# Nanobody design against Halomonas EthD

Target, the ethyl tert-butyl ether degradation protein EthD from Halomonas: MIEVLVLYANRDGMRFDDDYFLKKHVELAKRLLRPYGLNYMRITRGSDRMSPYHAVAHLGIDSLDSFKAAIDTIGSTLFEDIPRFTDVEPLIQVSQVVWEQRLS

Starting nanobody, numbered sequentially along the chain: EVQLLESGGGEVQPGGSLRLSCAASGFSLEFYPMSWYRQAPGKQREWVSHISVGGSTKYAESVKGRFTISRDNAKNTLYLQMSSLRAEDTAVYYCARKSYIRGGTVAVWGQGTLVTVKP

Predicted starting complex, target first:
Amino acid sequence: MIEVLVLYANRDGMRFDDDYFLKKHVELAKRLLRPYGLNYMRITRGSDRMSPYHAVAHLGIDSLDSFKAAIDTIGSTLFEDIPRFTDVEPLIQVSQVVWEQRLS
Amino acid sequence: EVQLLESGGGEVQPGGSLRLSCAASGFSLEFYPMSWYRQAPGKQREWVSHISVGGSTKYAESVKGRFTISRDNAKNTLYLQMSSLRAEDTAVYYCARKSYIRGGTVAVWGQGTLVTVKP
């Protein structure tokens, strides 16, 4: 399993429509990525404007190959929606999940 | 900090070959669409080649069959192999990370490397 982070850096004067992001974009991403092995999504918002990132999407995906196939197939649809809610260029990090435990 | 640094430019005779390199730092280039552009003296910057995240490649008609874009993900480096070079290939060549949010545009430019094909 891999985890993909989509990070939106905090910048003075940036436009970020949180309502569109959560109500429209996250739903679009879920719908388009589900066939490519999306297992979970988590959206976090920075605690304040001093946080390095305004928002981070955490995507659990079956494999690196699944993610690459998704980008090549539906990636343009997903990325072309981003200007509808922000002018921040997302940073993408792909990582392998090497340890996980829920402790509650 | 995100940076792109080109190298490998120089002088070459017509019909010769060069390989340009672009070292990326501050991000993993494997997960971004990447392109090469060039700008000849007195001309506008023009697209040369593209590689998608999945590895699909595209070329401008003027370079198709002569240029090959590739990457080495372990070295975080993009390449442009140029062969059968012509005088009209003389330009400053730029490595580019394409924008995710403005399709067809560039989010990050390299500094450029000069290629001169002697007539």
């Amino acid at each position: 399993m891999i985890e993909v982070l989509v990070l939106y850096a905090n910048r003075d004067g940036m436009r970020f429509d949180d309502d569109y992001f959560l109500k429209k974009h996250v739903e679009l991403a879920k719908r388009l990525l589900r066939p490519y092995g999306l297992n979970y999504m988590r959206i976090t918002r920075g605690s304040d404007r001093m946080s390095p990132y305004h928002a981070v999407a955490h995507l659990g995906i079956d494999s690196l190959d699944s993610f690459k196939a998704a980008i090549d197939t539906i990636g343009s649809t997903l990325f072309e929606d981003i200007p509808r809610f922000t002018d921040v260029e997302p940073l993408i990090q792909v990582s392998q999940v090497v340890w996980e435990q829920r402790l509650s | 900090e995100v940076q792109l640094l080109e190298s490998g430019g120089g002088e070459v005779q017509p019909g010769g070959s060069l390989r340009l390199s672009c070292a990326a730092s501050g991000f993993s280039l494997e997960f971004y669409p990447m392109s090469w552009y060039r700008q000849a003296p007195g001309k506008q910057r023009e697209w040369v080649s593209h590689i998608s995240v999945g590895g699909s490649t595209k070329y401008a008609e003027s370079v198709k069959g002569r240029f090959t874009i590739s990457r080495d993900n372990a070295k975080n480096t993009l390449y442009l192999q140029m062969s059968s070079l012509r005088a009209e290939d003389t330009a400053v060549y730029y490595c580019a990370r394409k924008s995710y949010i403005r399709g067809g545009t560039v989010a990050v430019w390299g500094q450029g490397t000069l290629v001169t094909v002697k007539p």

All structures and binding effects below were predicted by computation, and none was measured.

Design 1. With the starting nanobody as the reference, p.Glu30Trp replaced a CDR1 glutamate that lay against target Lys68 in a salt bridge. The design was inferior by the score. Trp30 touched target Leu64 and Lys68, while binder Ile101 left target Asp87. The added nonpolar surface probably did not repay the lost charge pair.

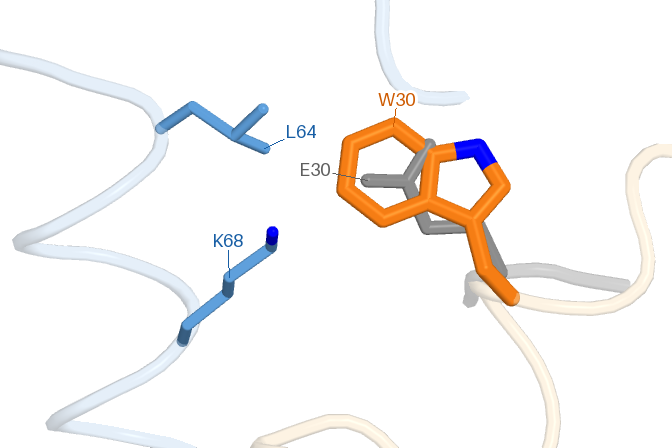
Binder p.Glu30Trp beside target Leu64 and Lys68, with the old side chain gray, the new one orange and target residues blue. Each close-up shows one of several predicted models, with close polar atoms joined by dashes; some don't hold up in repeat predictions, and the text doesn't count them.

Design 2. The swap p.Val53Ala shortened a CDR2 valine resting on target Ile71. By the score it was comparable to the reference and was not kept. Ala53 still reached Ile71, which may explain the tolerance, and binder Tyr32 gained a hydrogen bond to the target Pro90 backbone.

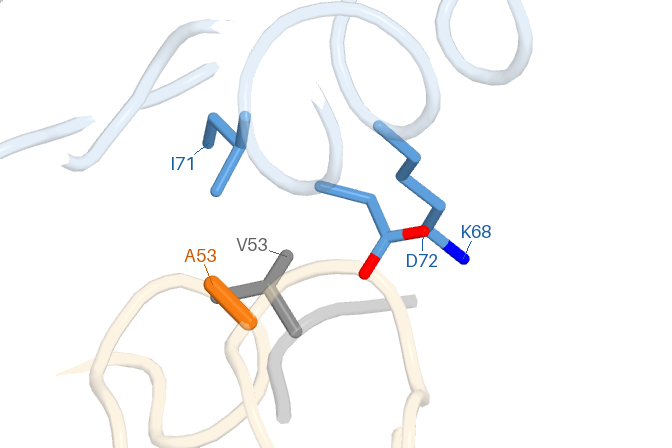
Binder p.Val53Ala with target Lys68, Ile71 and Asp72.

Design 3. In p.Phe31Tyr/p.Ser52Arg, the CDR1 phenylalanine had covered target Leu64 and Val94, and the CDR2 serine had grazed target Asp72. The score was essentially unchanged, so the reference stood. Tyr31 kept the ring's contacts, Arg52 formed a salt bridge with Asp72 and hydrogen-bonded to its backbone, and binder Val53 reached target Lys68. The cost of ordering and desolvating arginine may have offset these gains.

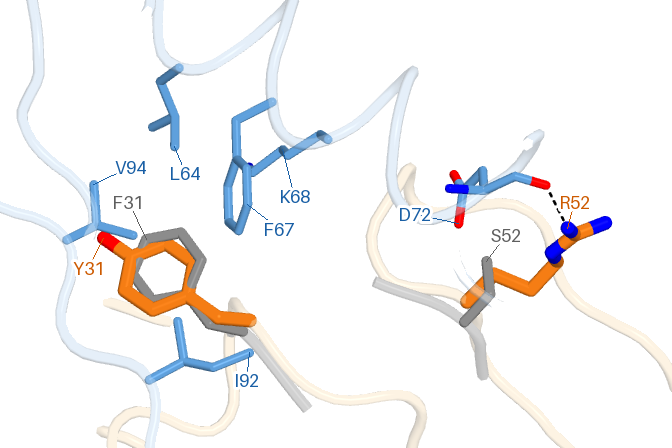
Binder p.Phe31Tyr/p.Ser52Arg with target Leu64, Asp72 and Val94.

Design 4. The pair p.Tyr32Trp/p.Val53Asn replaced a CDR1 tyrosine hydrogen-bonded to the target Ile92 backbone and the valine on target Ile71. It proved far inferior by the score. No reliable bound arrangement emerged, so contacts could not explain the result. Either the bulkier ring or a polar amide beside isoleucine might have been responsible.

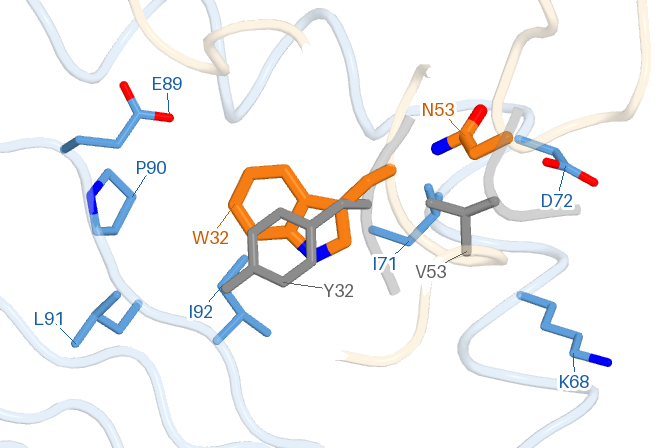
Binder p.Tyr32Trp/p.Val53Asn with target Ile71, Pro90 and Ile92.

Design 5. Next, p.Gly54Thr/p.Val106His changed a CDR2 glycine whose backbone hydrogen-bonded to target Asp72 and a CDR3 valine with no persistent target contact. Far superior by the score, this design became the reference.

Thr54 kept the backbone bond, added another hydrogen bond to Asp72, and nestled against it and target Lys68. His106 found no steady partner. Binder Val53 gained contact with Lys68 and a backbone bond to Asp72, and binder Arg97 formed a salt bridge with target Glu89. Binder Tyr32 lost its bond to target Ile92, and binder Ile101 left target Ile82 and Pro83. The loops may have settled more favorably, but this design could not assign the gain to either swap.

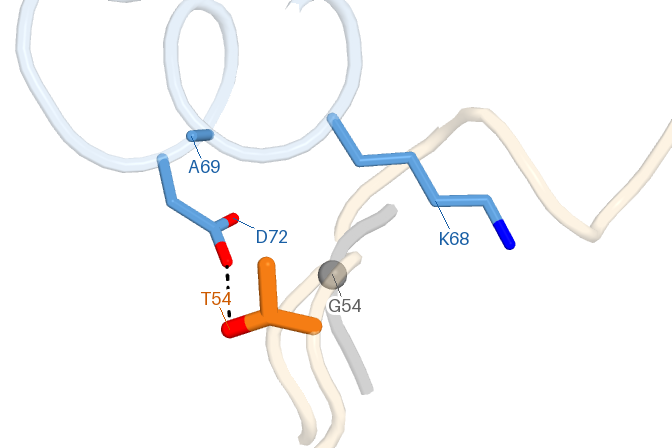
Binder p.Gly54Thr with target Lys68, Ala69 and Asp72.

Design 6. Before p.Phe31Leu/p.Ser52His, the phenylalanine touched target Leu64, Phe67, Lys68 and Val94, and the serine hydrogen-bonded to target Asp72. The result was far inferior by the score. The nanobody could not be placed with confidence. Leucine may have underfilled the hydrophobic patch, or histidine may have crowded the aspartate.

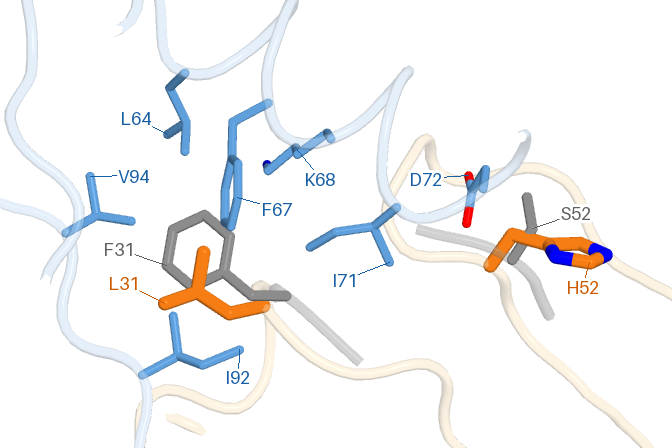
Binder p.Phe31Leu/p.Ser52His with target Leu64, Phe67, Asp72 and Val94.

Design 7. The swaps p.Val53Lys/p.Arg97Lys replaced the valine lying on target Lys68 and Ile71 and the CDR3 arginine paired with target Glu89. By the score, the design was greatly inferior. Its binding geometry was uncertain, though repulsion between binder Lys53 and target Lys68 was a plausible contributor.

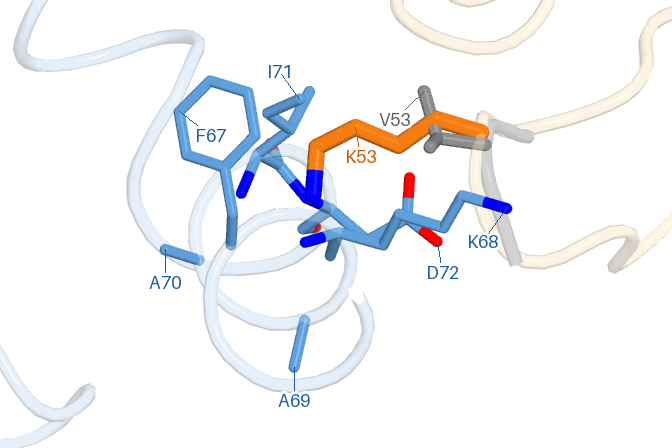
Binder p.Val53Lys, laid onto the earlier design's pose, with target Lys68, Ile71 and Asp72.

Design 8. In CDR3, p.Ala107Met lengthened an alanine that by then had no stable target contact. The design was superior by the score and was carried forward as the reference. Met107 had no stable contact either. Binder Val2, in the framework, reached target Glu89, and binder Phe31 reached target Ile71. Binder Ser99 and Tyr100 lost their hydrogen bonds to Glu89, and binder Ile101 left target Val88. The benefit was presumably indirect, perhaps through the shape of CDR3.

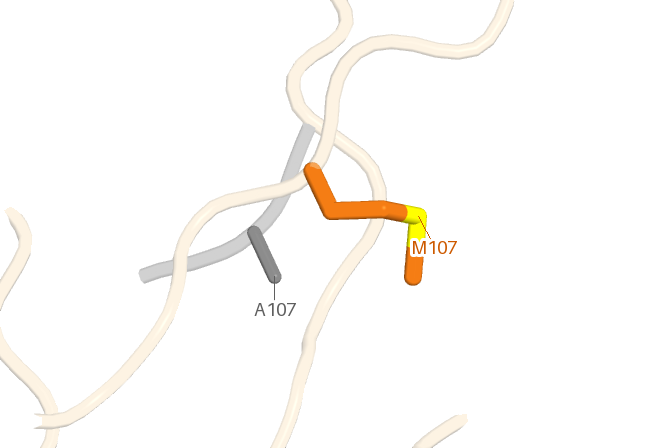
Binder p.Ala107Met, with no target residue near enough to draw.

Design 9. With p.Phe31Trp/p.Tyr100Trp, tryptophans replaced the phenylalanine on target Leu64, Phe67, Ile71 and Val94 and the CDR3 tyrosine on target Phe79 and Glu80. This was far inferior by the score. Trp31 traded target Ile71 for Lys68. Trp100 kept Phe79, lost Glu80, reached target Ile82, Pro90 and Ile92, and made a backbone hydrogen bond to target Glu89. These broader contacts did not explain the decline, although the larger rings may have strained the fit.

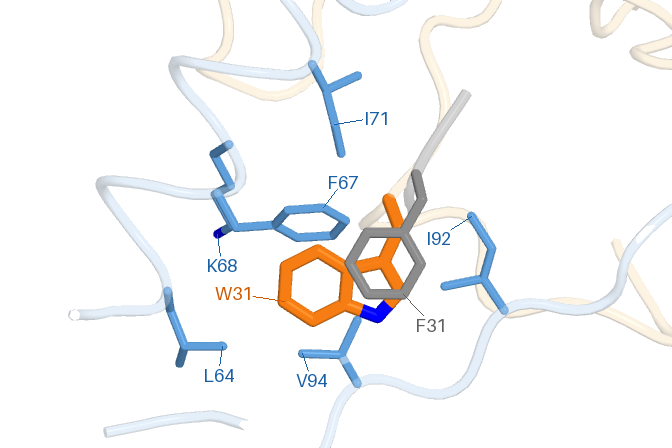
Binder p.Phe31Trp with target Leu64, Phe67, Ile71 and Val94.

Design 10. The combination p.Val53Lys/p.Ile101Tyr altered the valine against target Lys68 and Ile71 and a CDR3 isoleucine touching target Asp87. It came out far inferior by the score, with no dependable model of the complex. Lys53 again fell under suspicion, but the bulkier Tyr101 could not be excluded.

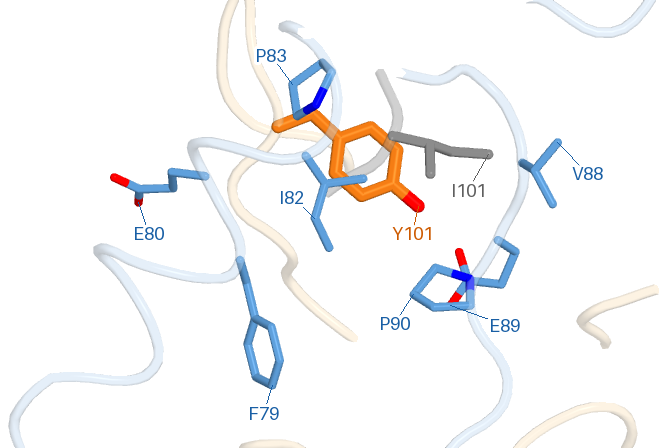
Binder p.Ile101Tyr, laid onto the earlier design's pose, with target Ile82, Pro83 and Glu89.

Design 11. In p.Tyr32Leu/p.Thr54Trp, the tyrosine had only brushed target Phe79, Glu89, Pro90 and Ile92, while the threonine had engaged target Lys68 and Asp72. By the score this design was much inferior. Its placement was unresolved. Tryptophan may have been too large beside the target helix, or the tyrosine may have supported the binder's loops.

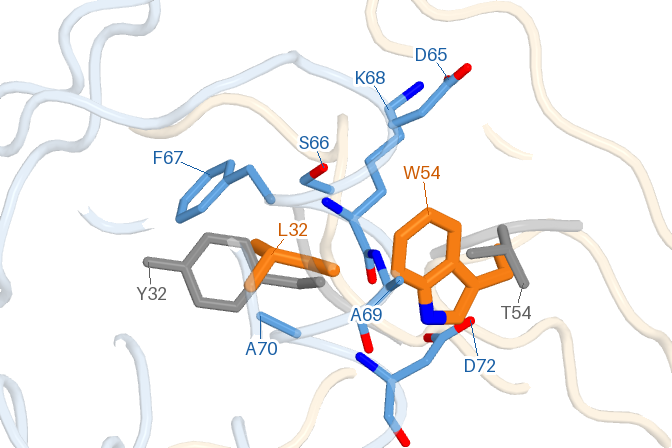
Binder p.Tyr32Leu/p.Thr54Trp, laid onto the earlier design's pose, with target Lys68, Ala69 and Asp72.

Design 12. The swaps p.Phe31Trp/p.Ser52His changed the ring on the target's hydrophobic patch around Leu64 and the serine bonded to target Asp72. The design was inferior to the reference by the score. Trp31 added target Lys68 and Ile92, and His52 touched Asp72 without a hydrogen bond. Binder Lys98 gained packing against target Glu80, but binder Glu30 lost Lys68, salt bridge included. The polar losses probably outweighed the extra packing.

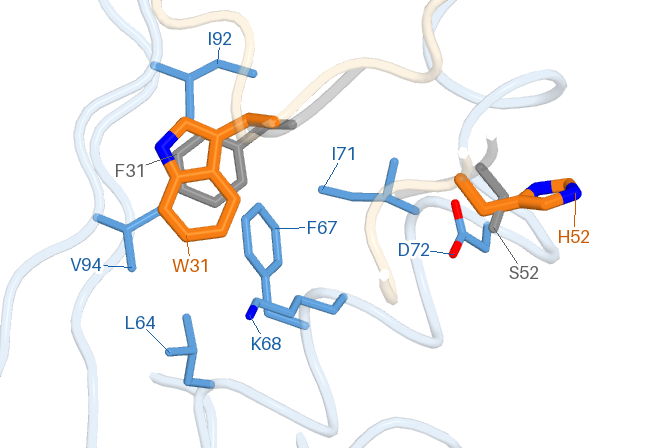
Binder p.Phe31Trp/p.Ser52His with target Leu64, Lys68, Asp72 and Ile92.

Design 13. The reversion p.Thr54Gly removed a side chain that touched target Lys68 and hydrogen-bonded to target Asp72. The score stayed about level, and the reference retained threonine. Gly54 kept only the backbone bond to Asp72, which apparently sufficed. This suggested that His106 had contributed in design 5, or that Met107 had since made the threonine dispensable.

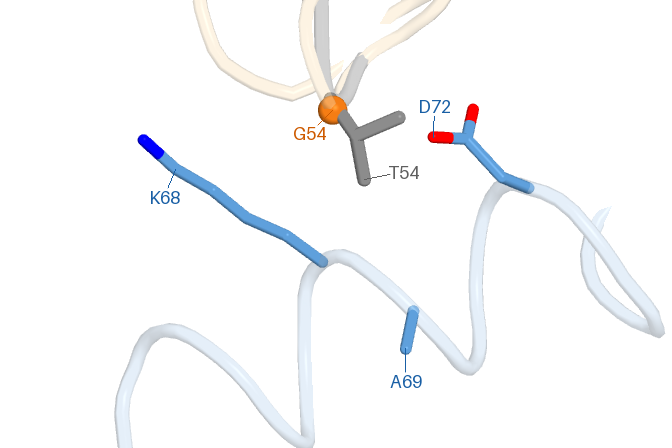
Binder p.Thr54Gly with target Lys68, Ala69 and Asp72.

Design 14. On its own, p.Arg97Asn replaced the arginine salt-bridged to target Glu89. The outcome was far inferior by the score. Asn97 made no lasting target contact, and binder Val2 also lost Glu89. A short, neutral amide probably lacked both the reach and the charge for this carboxylate.

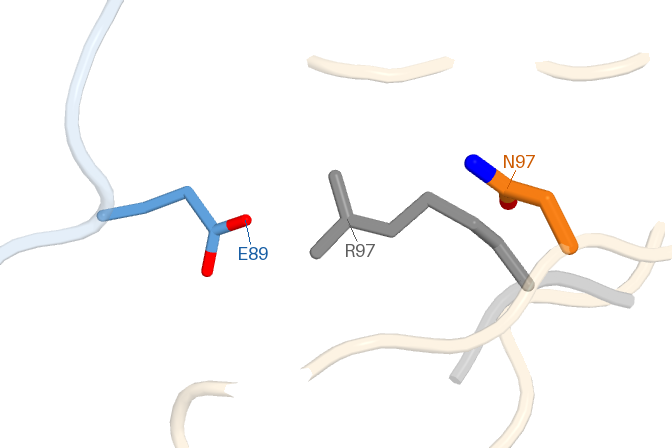
Binder p.Arg97Asn with target Glu89.

Design 15. In CDR2, p.Val53Trp/p.Thr54Glu replaced neighbors that together covered target Lys68, Ile71 and Asp72. By the score, the pair was far inferior. No convincing complex was predicted. Tryptophan may have crowded the helix, and glutamate may have repelled Asp72.

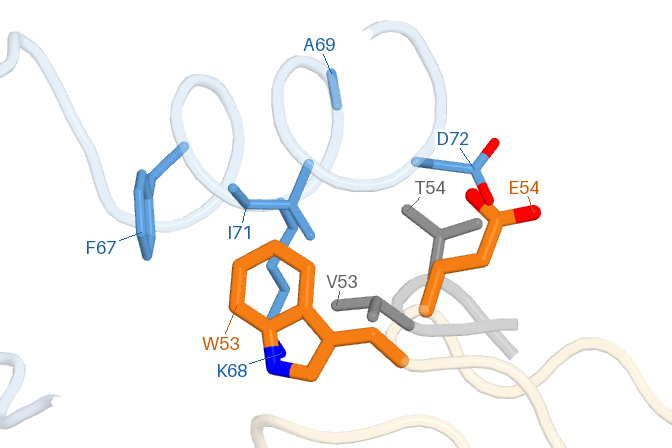
Binder p.Val53Trp/p.Thr54Glu with target Lys68, Ile71 and Asp72.

Design 16. The swaps p.Arg97Ser/p.Ile101Asp removed the arginine paired with target Glu89 and the isoleucine on target Asp87. This design was greatly inferior by the score and had no well-defined position on the target. Losing a positive charge while adding a negative one likely suited this acidic loop poorly.

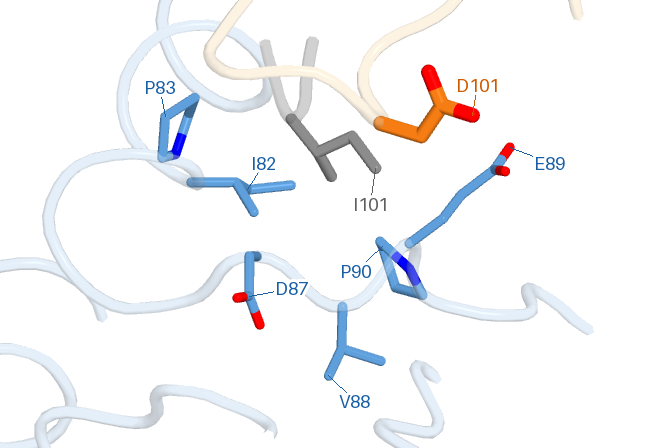
Binder p.Ile101Asp with target Asp87, Val88 and Glu89.

Design 17. With p.Arg97Lys, lysine replaced the arginine bridging to target Glu89. It was inferior by the score. Lys97 kept the salt bridge, binder Ser99 regained its bond to Glu89, and binder Ile101 returned to target Val88. However, binder Val2 left Glu89, and binder Lys98 lost its salt bridge to target Glu80. Arginine's reach and flat guanidinium group therefore seemed to matter beyond charge alone.

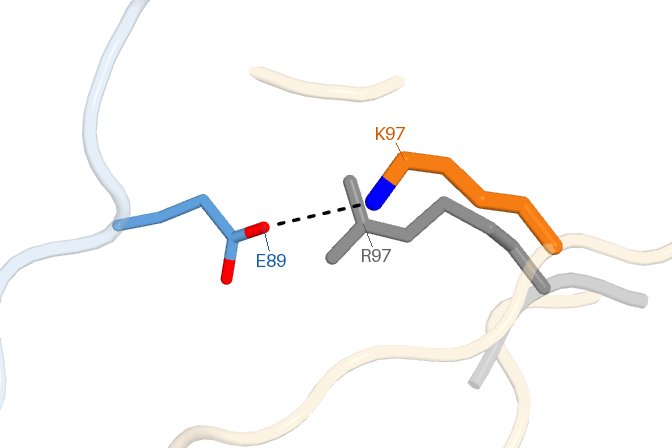
Binder p.Arg97Lys with target Glu89.

The best overall was design 8, carrying p.Gly54Thr/p.Val106His/p.Ala107Met. It was far superior to the start by the score, and its interface was predicted with confidence.

Final sequence: EVQLLESGGGEVQPGGSLRLSCAASGFSLEFYPMSWYRQAPGKQREWVSHISVTGSTKYAESVKGRFTISRDNAKNTLYLQMSSLRAEDTAVYYCARKSYIRGGTHMVWGQGTLVTVKP

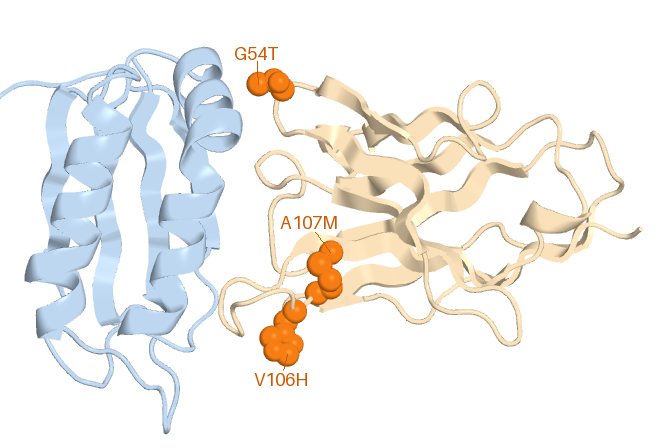
The whole final complex, with the target pale blue, the binder pale orange and side chains that differ from the start as orange spheres.

Along the target helix from Leu64 to Asp72, the predictions favored an acidic binder residue 30 for target Lys68 and a phenylalanine-sized ring at 31 for target Leu64, Phe67, Ile71 and nearby Val94. In CDR2 they favored a hydrogen-bond donor at 52, valine or alanine at 53, and threonine or glycine at 54, with backbone bonds to target Asp72.

In CDR3, the clearest predicted preference was binder Arg97 against target Glu89. The best model also paired binder Lys98 with target Glu80, binder Tyr100 with target Phe79 and Glu80, and binder Ile101 with target Asp87. Binder Met107, and possibly His106, appeared to help without steady target contact.

The predictions disfavored tryptophan at binder position 30 and every replacement tried for Arg97. On the weaker evidence of paired swaps, they also disfavored tryptophan at binder positions 31, 32, 53, 54 and 100, leucine at 31 or 32, histidine at 52, asparagine at 53, tyrosine at 101, and like charges beside target Lys68, Asp72 or Asp87.